The target is the UPF0250 protein Sbal223_1087 from Shewanella baltica.

Target sequence: MLDTKFDELMDFPCAFPFKVVGEAHETLTDKVVAVVQKHAPGDYSPSTKTSSKGSYHSITIRVTVTSKDHIEILYTELAAIEGVRRVL

Starting nanobody, numbered sequentially rather than by an antibody scheme: EVQLVESGGGVVQPGGSLRLSCAASGFTLSDRLLYWYRQAAGIERELIAAINWDGMKLYVDSVKGRFTISRDNSENTMYLQMNSLRAEDTGLYYCATSTLEGYGGFYEYWGQGTLVTVSS

Predicted structure:
Amino acid sequence: MLDTKFDELMDFPCAFPFKVVGEAHETLTDKVVAVVQKHAPGDYSPSTKTSSKGSYHSITIRVTVTSKDHIEILYTELAAIEGVRRVL
Amino acid sequence: EVQLVESGGGVVQPGGSLRLSCAASGFTLSDRLLYWYRQAAGIERELIAAINWDGMKLYVDSVKGRFTISRDNSENTMYLQMNSLRAEDTGLYYCATSTLEGYGGFYEYWGQGTLVTVSS
């Protein structure tokens, strides 16, 4: 079970930087934005970096989160995207 | 083998300072969520500070302004600088890291702890 402990340390609302590391696939960024839009509608400009060997993308997206539950559902759904290795 | 090893604990007078270190081996600390916890006798372990991959630093109110979490990715080490120490800061200090991996894989690694005693 996911337990981030963020509600112990954070004042909400808060701009939170998520990082999604996943397999290098052309649609990964679009899938990340779709998950974020579902839970936090808005305009997003994610950044994407490619690993030195080209096998992975690292996508950074900053999302205003409003509660611990909001962070946890975003982590959970981002980690569920096909090809995602890690969410930070 | 994946390990976190804390060091830097000791006995210090109120108002004093200590710097705790948390050295990682078997994995790298870069791109990880990193935490300091402490445990006083008879109390559950409490989260006191966190640092994310982006350098965002978070603290519980009781240590805010006195403690500073940091990391040095080139040394694969996290630090906790503790200033203006008080008797209530006495306890066993743990470092920890966590990641959420795809397909619901949650991983947590803990150090064994380093003892901080603040007494006159």

All structures and binding changes here are computed predictions, not measurements.

Trial 1 makes p.Met56Leu/p.Leu58Ile in CDR2 of the starting nanobody, the first template. Met56 rests on target Phe16, and Leu58 on target Phe6, Leu9 and Met10. Following these substitutions, the complex shows impaired predicted binding, and the template stays. The variant cannot be placed reliably on the target. Both positions remain hydrophobic, so shape may matter, but either change could be responsible.

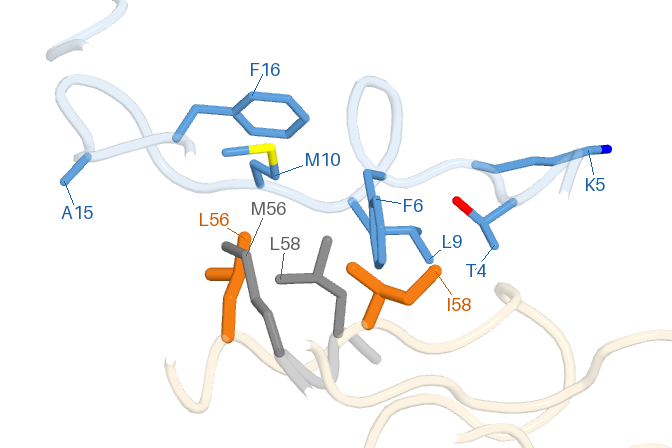
p.Met56Leu/p.Leu58Ile near target Phe6, Leu9, Met10 and Phe16, with old side chains gray, new ones orange and target residues blue. Throughout, dashed lines are the polar contacts of just the one model drawn; the text follows the consensus of the predictions, so the two can differ.

Trial 2 makes p.Tyr103Arg in CDR3, where the tyrosine has no consistent target contact. The variant is predicted to bind about as well as the template, which is retained. Arg103 forms a backbone-to-backbone hydrogen bond with target Ala79 and lies against target Glu82. The pose shifts and binder Glu46 gains a salt bridge to target Lys5, yet these additions bring no clear benefit.

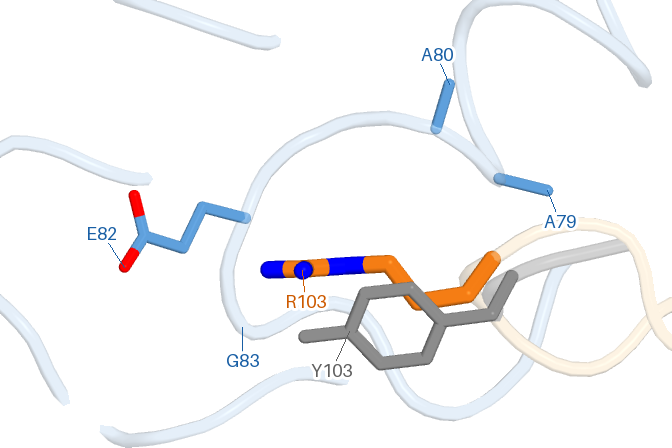
p.Tyr103Arg beside target Ala79 and Glu82.

Trial 3 makes p.Glu101Asp, shortening a CDR3 side chain that grazes target Arg86. Carrying it, the nanobody is expected to bind more weakly than the template, so it is dropped. No dependable pose emerges, and the faint original contact does not explain the loss.

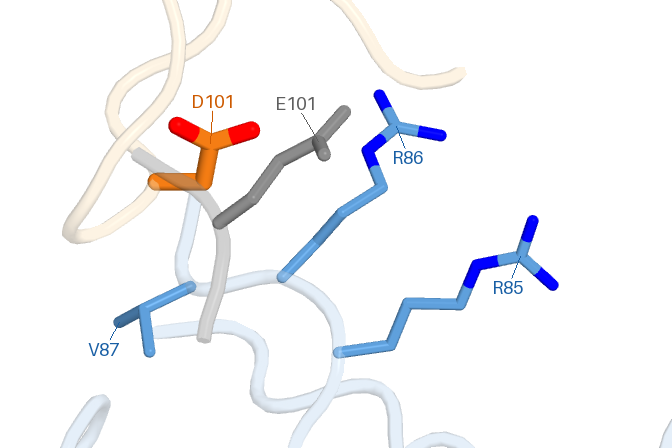
p.Glu101Asp near target Arg85, Arg86 and Val87.

Trial 4 makes p.Glu101Asp/p.Phe106Trp in CDR3. Glu101 grazes target Arg86, while Phe106 has no regular partner. The prediction is that the pair weakens binding, and the template stands. The binding geometry is again uncertain. Asp101 alone is already unfavorable, and the larger ring at 106 evidently does not rescue it.

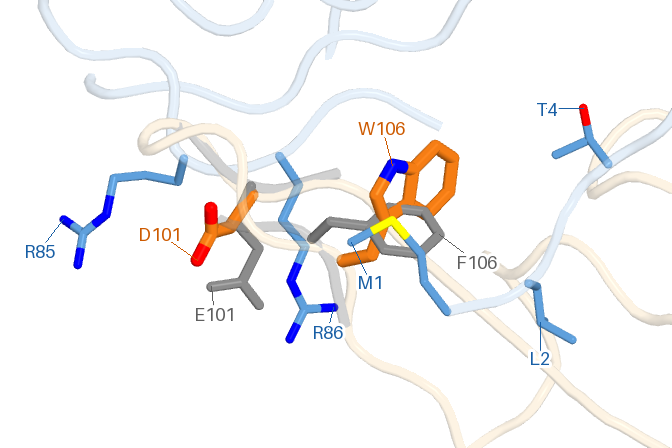
p.Glu101Asp/p.Phe106Trp with target Met1, Leu2, Thr4, Arg85 and Arg86.

Trial 5 makes p.Leu33Ile/p.Leu100Gln. Leu33 in CDR1 lightly touches target Phe6 and Leu88, and Leu100 in CDR3 brushes target Tyr75, Arg86 and Val87. Following the substitutions, modelled binding is impaired, and neither is kept. Without a trustworthy pose the cause is open: either the earlier branching of isoleucine or the polarity of glutamine might suit these largely nonpolar neighbors poorly.

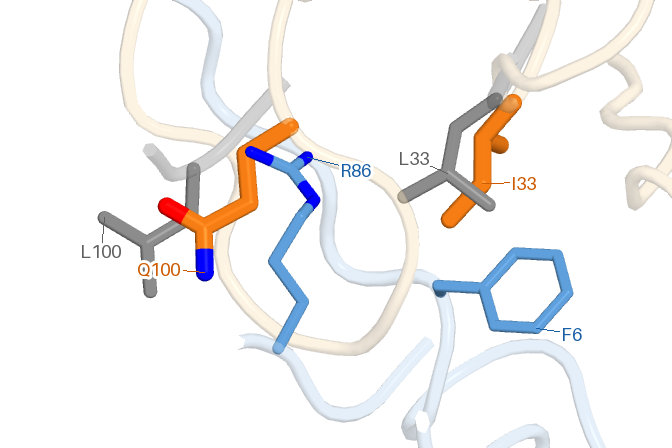
p.Leu33Ile/p.Leu100Gln near target Phe6 and Arg86, with the old binder overlaid on the new pose.

Trial 6 makes p.Glu101Gln, removing the charge from the residue that grazes target Arg86. The variant is a slightly better predicted binder and becomes the template. Gln101 lies against target Phe16 and Leu88, and its backbone hydrogen-bonds to target Tyr75. Binder Tyr107 also gains contact with target Thr4. In this pose, a neutral amide may sit more easily than a carboxylate among hydrophobic groups.

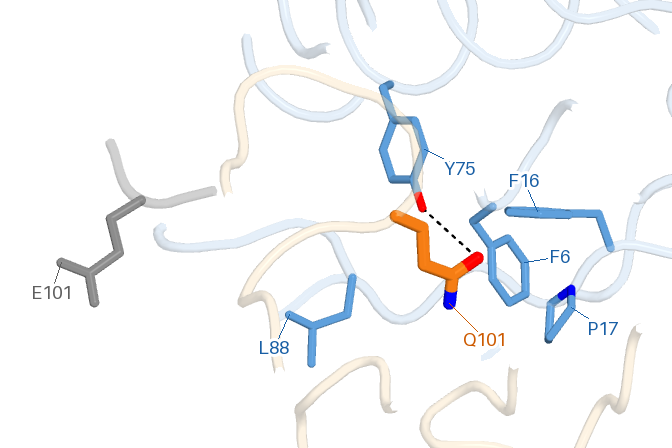
p.Glu101Gln among target Phe16, Tyr75 and Leu88, with the old binder overlaid on the new pose.

Trial 7 makes p.Leu33Asn/p.Met56Gly. In the template, Leu33 sits against target Phe6 and Met56 against target Phe16. Carrying both substitutions, the nanobody is predicted to be a far weaker binder, and it is set aside. No reliable pose is found. Removing hydrophobic cover from two aromatic rings is a plausible cause, though this trial cannot apportion the loss.

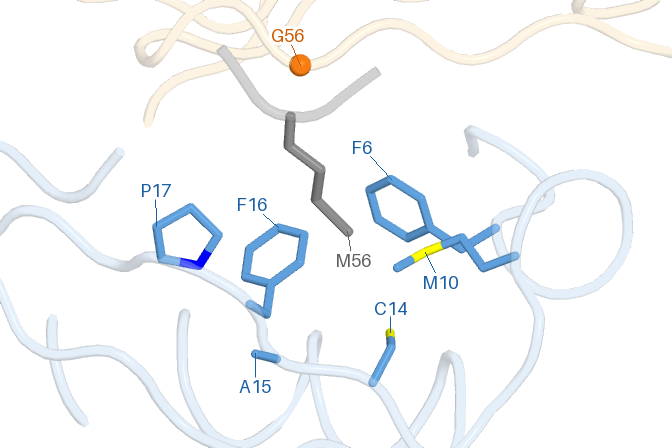
p.Met56Gly near target Met10, Phe16 and Pro17.

Trial 8 makes p.Tyr107Leu in CDR3, where the tyrosine touches target Thr4. The expectation is that binding stays about the same, and the template is unchanged. Leu107 reaches target Leu2 as well as Thr4. Among other changes, binder Tyr37 gains a hydrogen bond to the backbone of target Thr4, while binder Lys64 loses its salt bridge to target Asp11. Gains and losses may cancel.

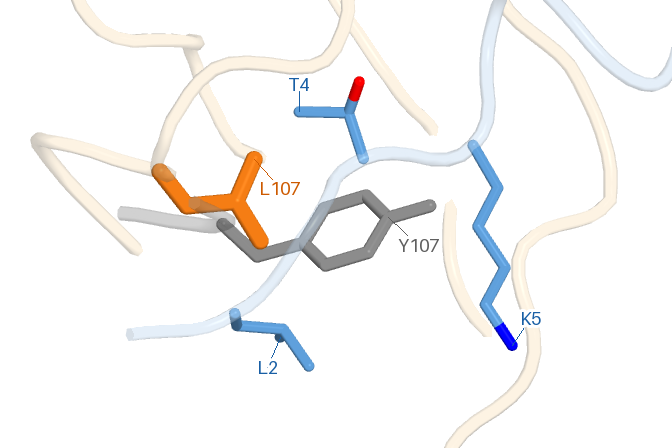
p.Tyr107Leu beside target Leu2, Thr4 and Lys5.

Trial 9 makes p.Phe106Asn, replacing a ring that only skims target Leu2 and Thr4. Following it, the complex shows essentially unchanged computed binding, and the template stays. Asn106 has no lasting contact. Binder Tyr35 gains contacts with target Thr4 and Lys5, while binder Tyr103 and Tyr107 lose contacts. The ring at 106 appears dispensable.

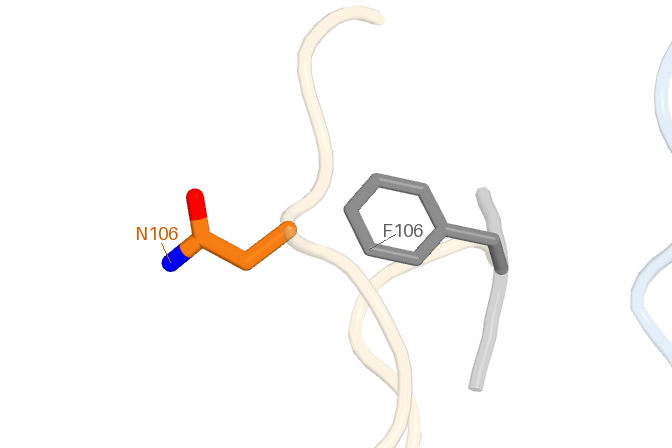
p.Phe106Asn, with the old binder overlaid on the new pose and no target residue near enough to draw.

Trial 10 makes p.Arg32Asn/p.Phe106Asn. Arg32 in CDR1 has no consistent partner, and Phe106 skims target Leu2 and Thr4. The variant is modelled as about equal to the template and is not adopted. In a shifted pose, Asn32 brushes target Arg86 and Leu88, and Asn106 hydrogen-bonds to target Asp3. Lost salt bridges, from binder Asp31 and Lys64 to target Lys19 and Asp11 respectively, may offset these gains.

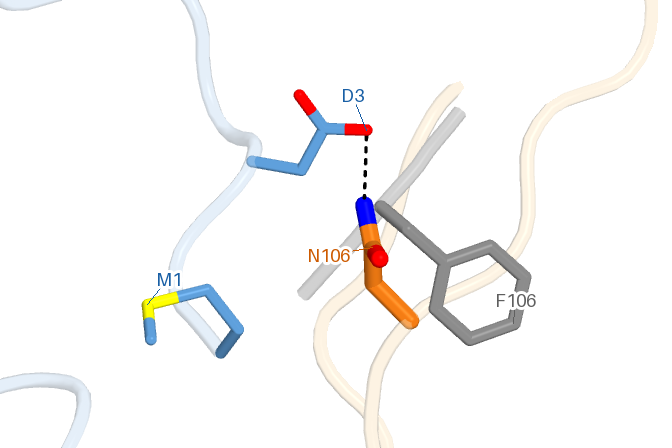
p.Phe106Asn near target Met1 and Asp3, with the old binder overlaid on the new pose.

Trial 11 makes p.Arg32Asn/p.Tyr103Arg. Arg32 lacks a regular contact, while Tyr103 lies on target Glu72 and Tyr75. Carrying the pair, the nanobody is expected to bind slightly more strongly, and it becomes the template. Asn32 just reaches target Leu88, and Arg103 forms a backbone-to-backbone hydrogen bond with target Ala79. As the pose shifts, binder Asp31 moves its salt bridge from target Lys19 to Arg86, and binder Trp53 hydrogen-bonds to the backbone of target Pro17. The gain may come from this repositioning, and neither substitution can be credited alone.

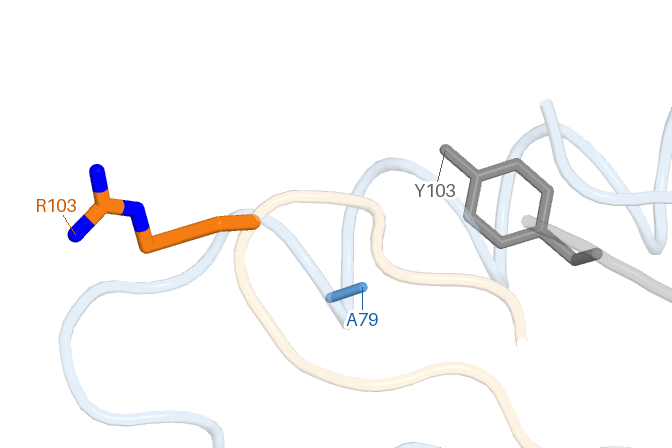
p.Tyr103Arg beside target Ala79, with the old binder overlaid on the new pose.

Trial 12 makes p.Asn32Tyr/p.Leu33Asn/p.Gln101Glu/p.Phe106Asp. Asn32 grazes target Leu88, Leu33 grazes target Tyr75 and Leu88, and Gln101 brushes target Ala79, Arg85 and Arg86, while Phe106 rests on target Leu2. The prediction is that the set leaves binding about unchanged, so the template is retained. Tyr32 and Glu101 make only light contacts, Asn33 meets target Phe6, and Asp106 meets target Met1. Binder Met56 and Val60 add packing, which may compensate for binder Asp31 losing its salt bridge to target Arg86.

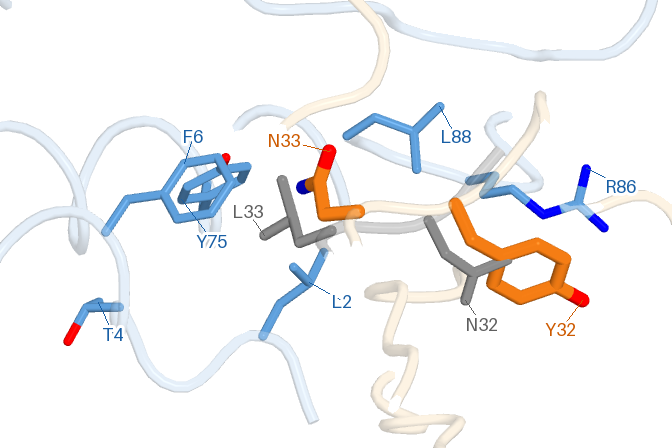
p.Asn32Tyr/p.Leu33Asn with target Phe6, Tyr75, Arg86 and Leu88.

Trial 13 makes p.Phe106Asn on the current template, where the ring rests on target Leu2. Following the substitution, predicted binding is much the same, and the template stands. Asn106 lies against target Met1 and hydrogen-bonds to its backbone. Binder Trp53 gains a hydrogen bond to the backbone of target Leu88, but the salt bridge from binder Asp31 is lost. Position 106 again seems to accept a polar residue.

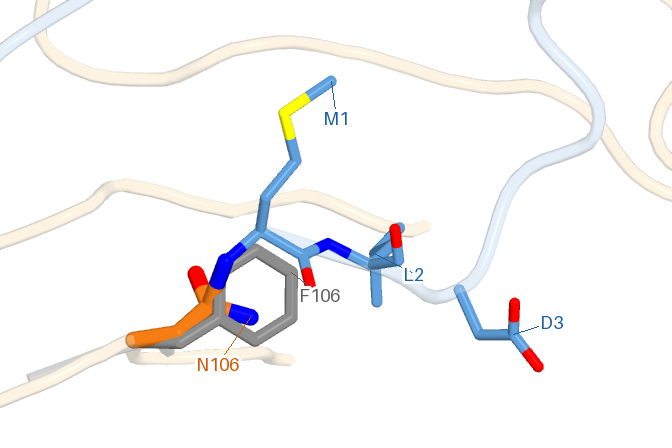
p.Phe106Asn beside target Met1, Leu2 and Asp3.

Trial 14 makes p.Leu33Phe, enlarging a residue in light contact with target Tyr75 and Leu88. The variant is a worse predicted binder than the template and is dropped. Phe33 settles against target Phe6. Binder Asp31 switches from target Arg86 back to Lys19, binder Trp53 loses its hydrogen bond to target Pro17, and binder Arg103 comes close to target Arg85. In this setting, fitting the ring seems to disturb polar contacts and bring like charges together.

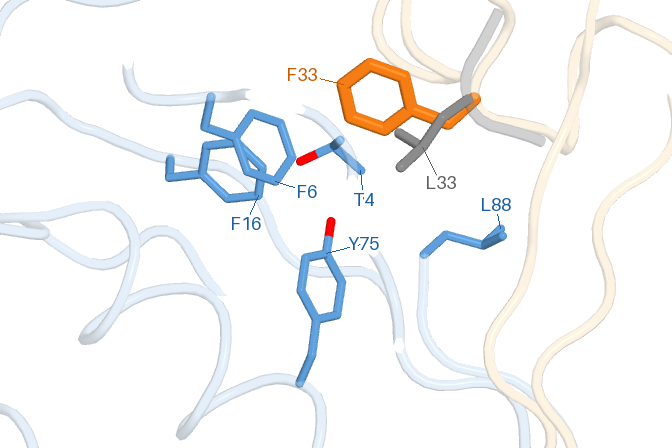
p.Leu33Phe among target Phe6, Phe16, Tyr75 and Leu88.

Trial 15 makes p.Leu33Phe/p.Asn52Leu/p.Phe106Asn/p.Tyr107Leu. Leu33 grazes target Tyr75 and Leu88, Asn52 in CDR2 touches target Phe6, Phe106 rests on target Leu2, and Tyr107 has no lasting contact. Carrying all four, the nanobody is predicted to be a stronger binder, and it becomes the template. Phe33 now nestles against target Leu2, Tyr75 and Leu88, and Leu52 against target Phe16 and Pro17. Asn106 only skims target Met1 and Leu2, and Leu107 has no regular partner. Target Arg86 trades its salt bridge with binder Asp31 for a hydrogen bond with binder Thr99. Broader hydrophobic packing is the likely benefit. Since Phe33 alone is unfavorable, it may need Leu52 alongside it, but no variant isolates that substitution.

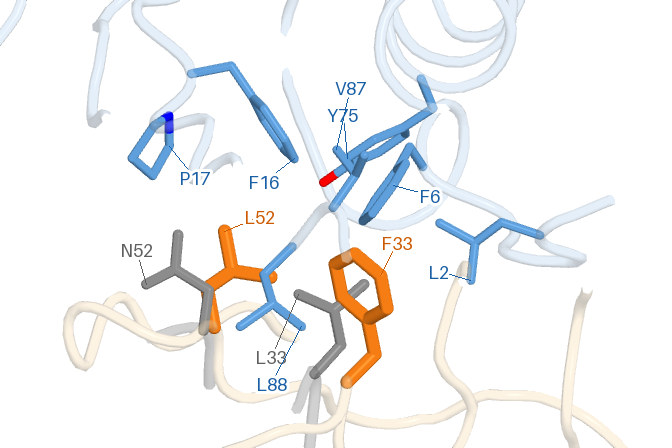
p.Leu33Phe/p.Asn52Leu with target Leu2, Phe16, Pro17, Tyr75 and Leu88.

Trial 16 makes p.Gln101Glu, restoring the starting residue where glutamine brushes target Ala79, Arg85 and Arg86. The expectation is that this strengthens binding slightly, and the variant becomes the template. Glu101 keeps the same light contacts, so they do not explain the gain. Longer-range attraction to the two arginines may help. In trial 6 the glutamine lies among hydrophobic residues instead, which suggests that the preferred charge depends on the pose.

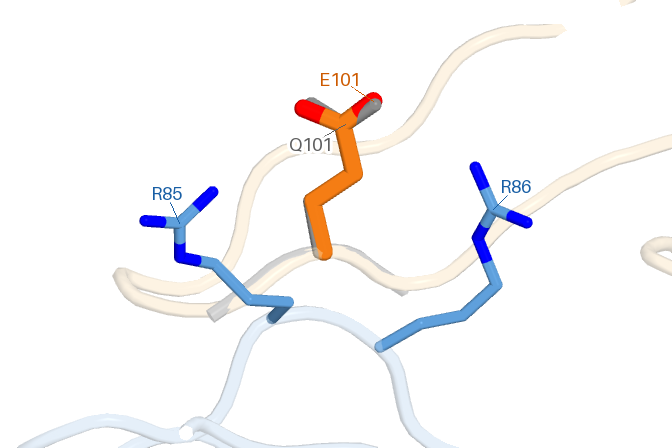
p.Gln101Glu beside target Arg85 and Arg86.

Trial 17 makes p.Met56Gly, removing a side chain that lies on target Pro17. Following it, the complex shows greatly impaired predicted binding, and the template stays. Gly56 keeps no consistent contact, and binder Leu52 loses its hold on target Phe16. Methionine probably both covers the target and supports neighboring packing, and glycine may also loosen CDR2. This fits the losses in trials 1 and 7, which also replace Met56.

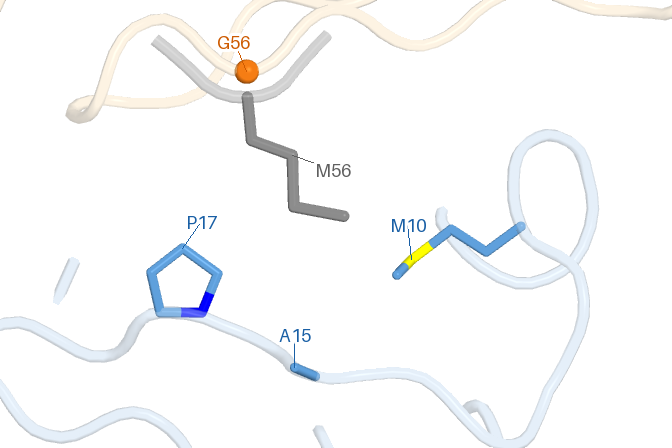
p.Met56Gly near target Met10, Ala15 and Pro17.

The best design overall is the template from trial 16, which differs from the start by p.Arg32Asn/p.Leu33Phe/p.Asn52Leu/p.Tyr103Arg/p.Phe106Asn/p.Tyr107Leu. It is predicted to bind far better than the starting nanobody, with moderate confidence in the modelled interface.

Final sequence: EVQLVESGGGVVQPGGSLRLSCAASGFTLSDNFLYWYRQAAGIERELIAAILWDGMKLYVDSVKGRFTISRDNSENTMYLQMNSLRAEDTGLYYCATSTLEGRGGNLEYWGQGTLVTVSS

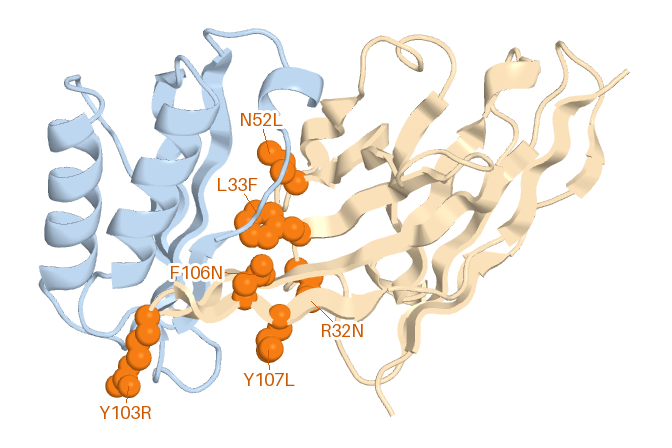
The whole final complex, with the target pale blue, the binder pale orange and side chains that differ from the start as orange spheres.

Against this target, the predictions favor broad hydrophobic contact centered on CDR2. Binder Leu52 and Met56 together cover target Phe16 and Pro17. The large ring of binder Trp53 spans target Pro17, Phe18, Lys19, Thr60 and Leu88, and acidic Asp54 beside it pairs with target Arg62, although neither position is varied here. Binder Leu47, Leu58 and Val60 supply aliphatic packing along the target's Lys5 to Met10 stretch. An aromatic residue at binder position 33 can bridge target Leu2, Tyr75 and Leu88, but is favored only in combination with other substitutions.

In CDR3, the favored design has Thr99 against target Arg86 and hydrophobic Leu100 on target Tyr75 and Ala79, with backbone hydrogen bonds from binder Leu100 and Gly102 to target Val87 and Arg85. Binder position 101 suits glutamate or glutamine according to context, while 106 and 107 tolerate losing their rings. Above all, the predictions argue against glycine at binder position 56. They also disfavor Asp101, Phe33 introduced alone, and the pairs p.Met56Leu/p.Leu58Ile and p.Leu33Ile/p.Leu100Gln.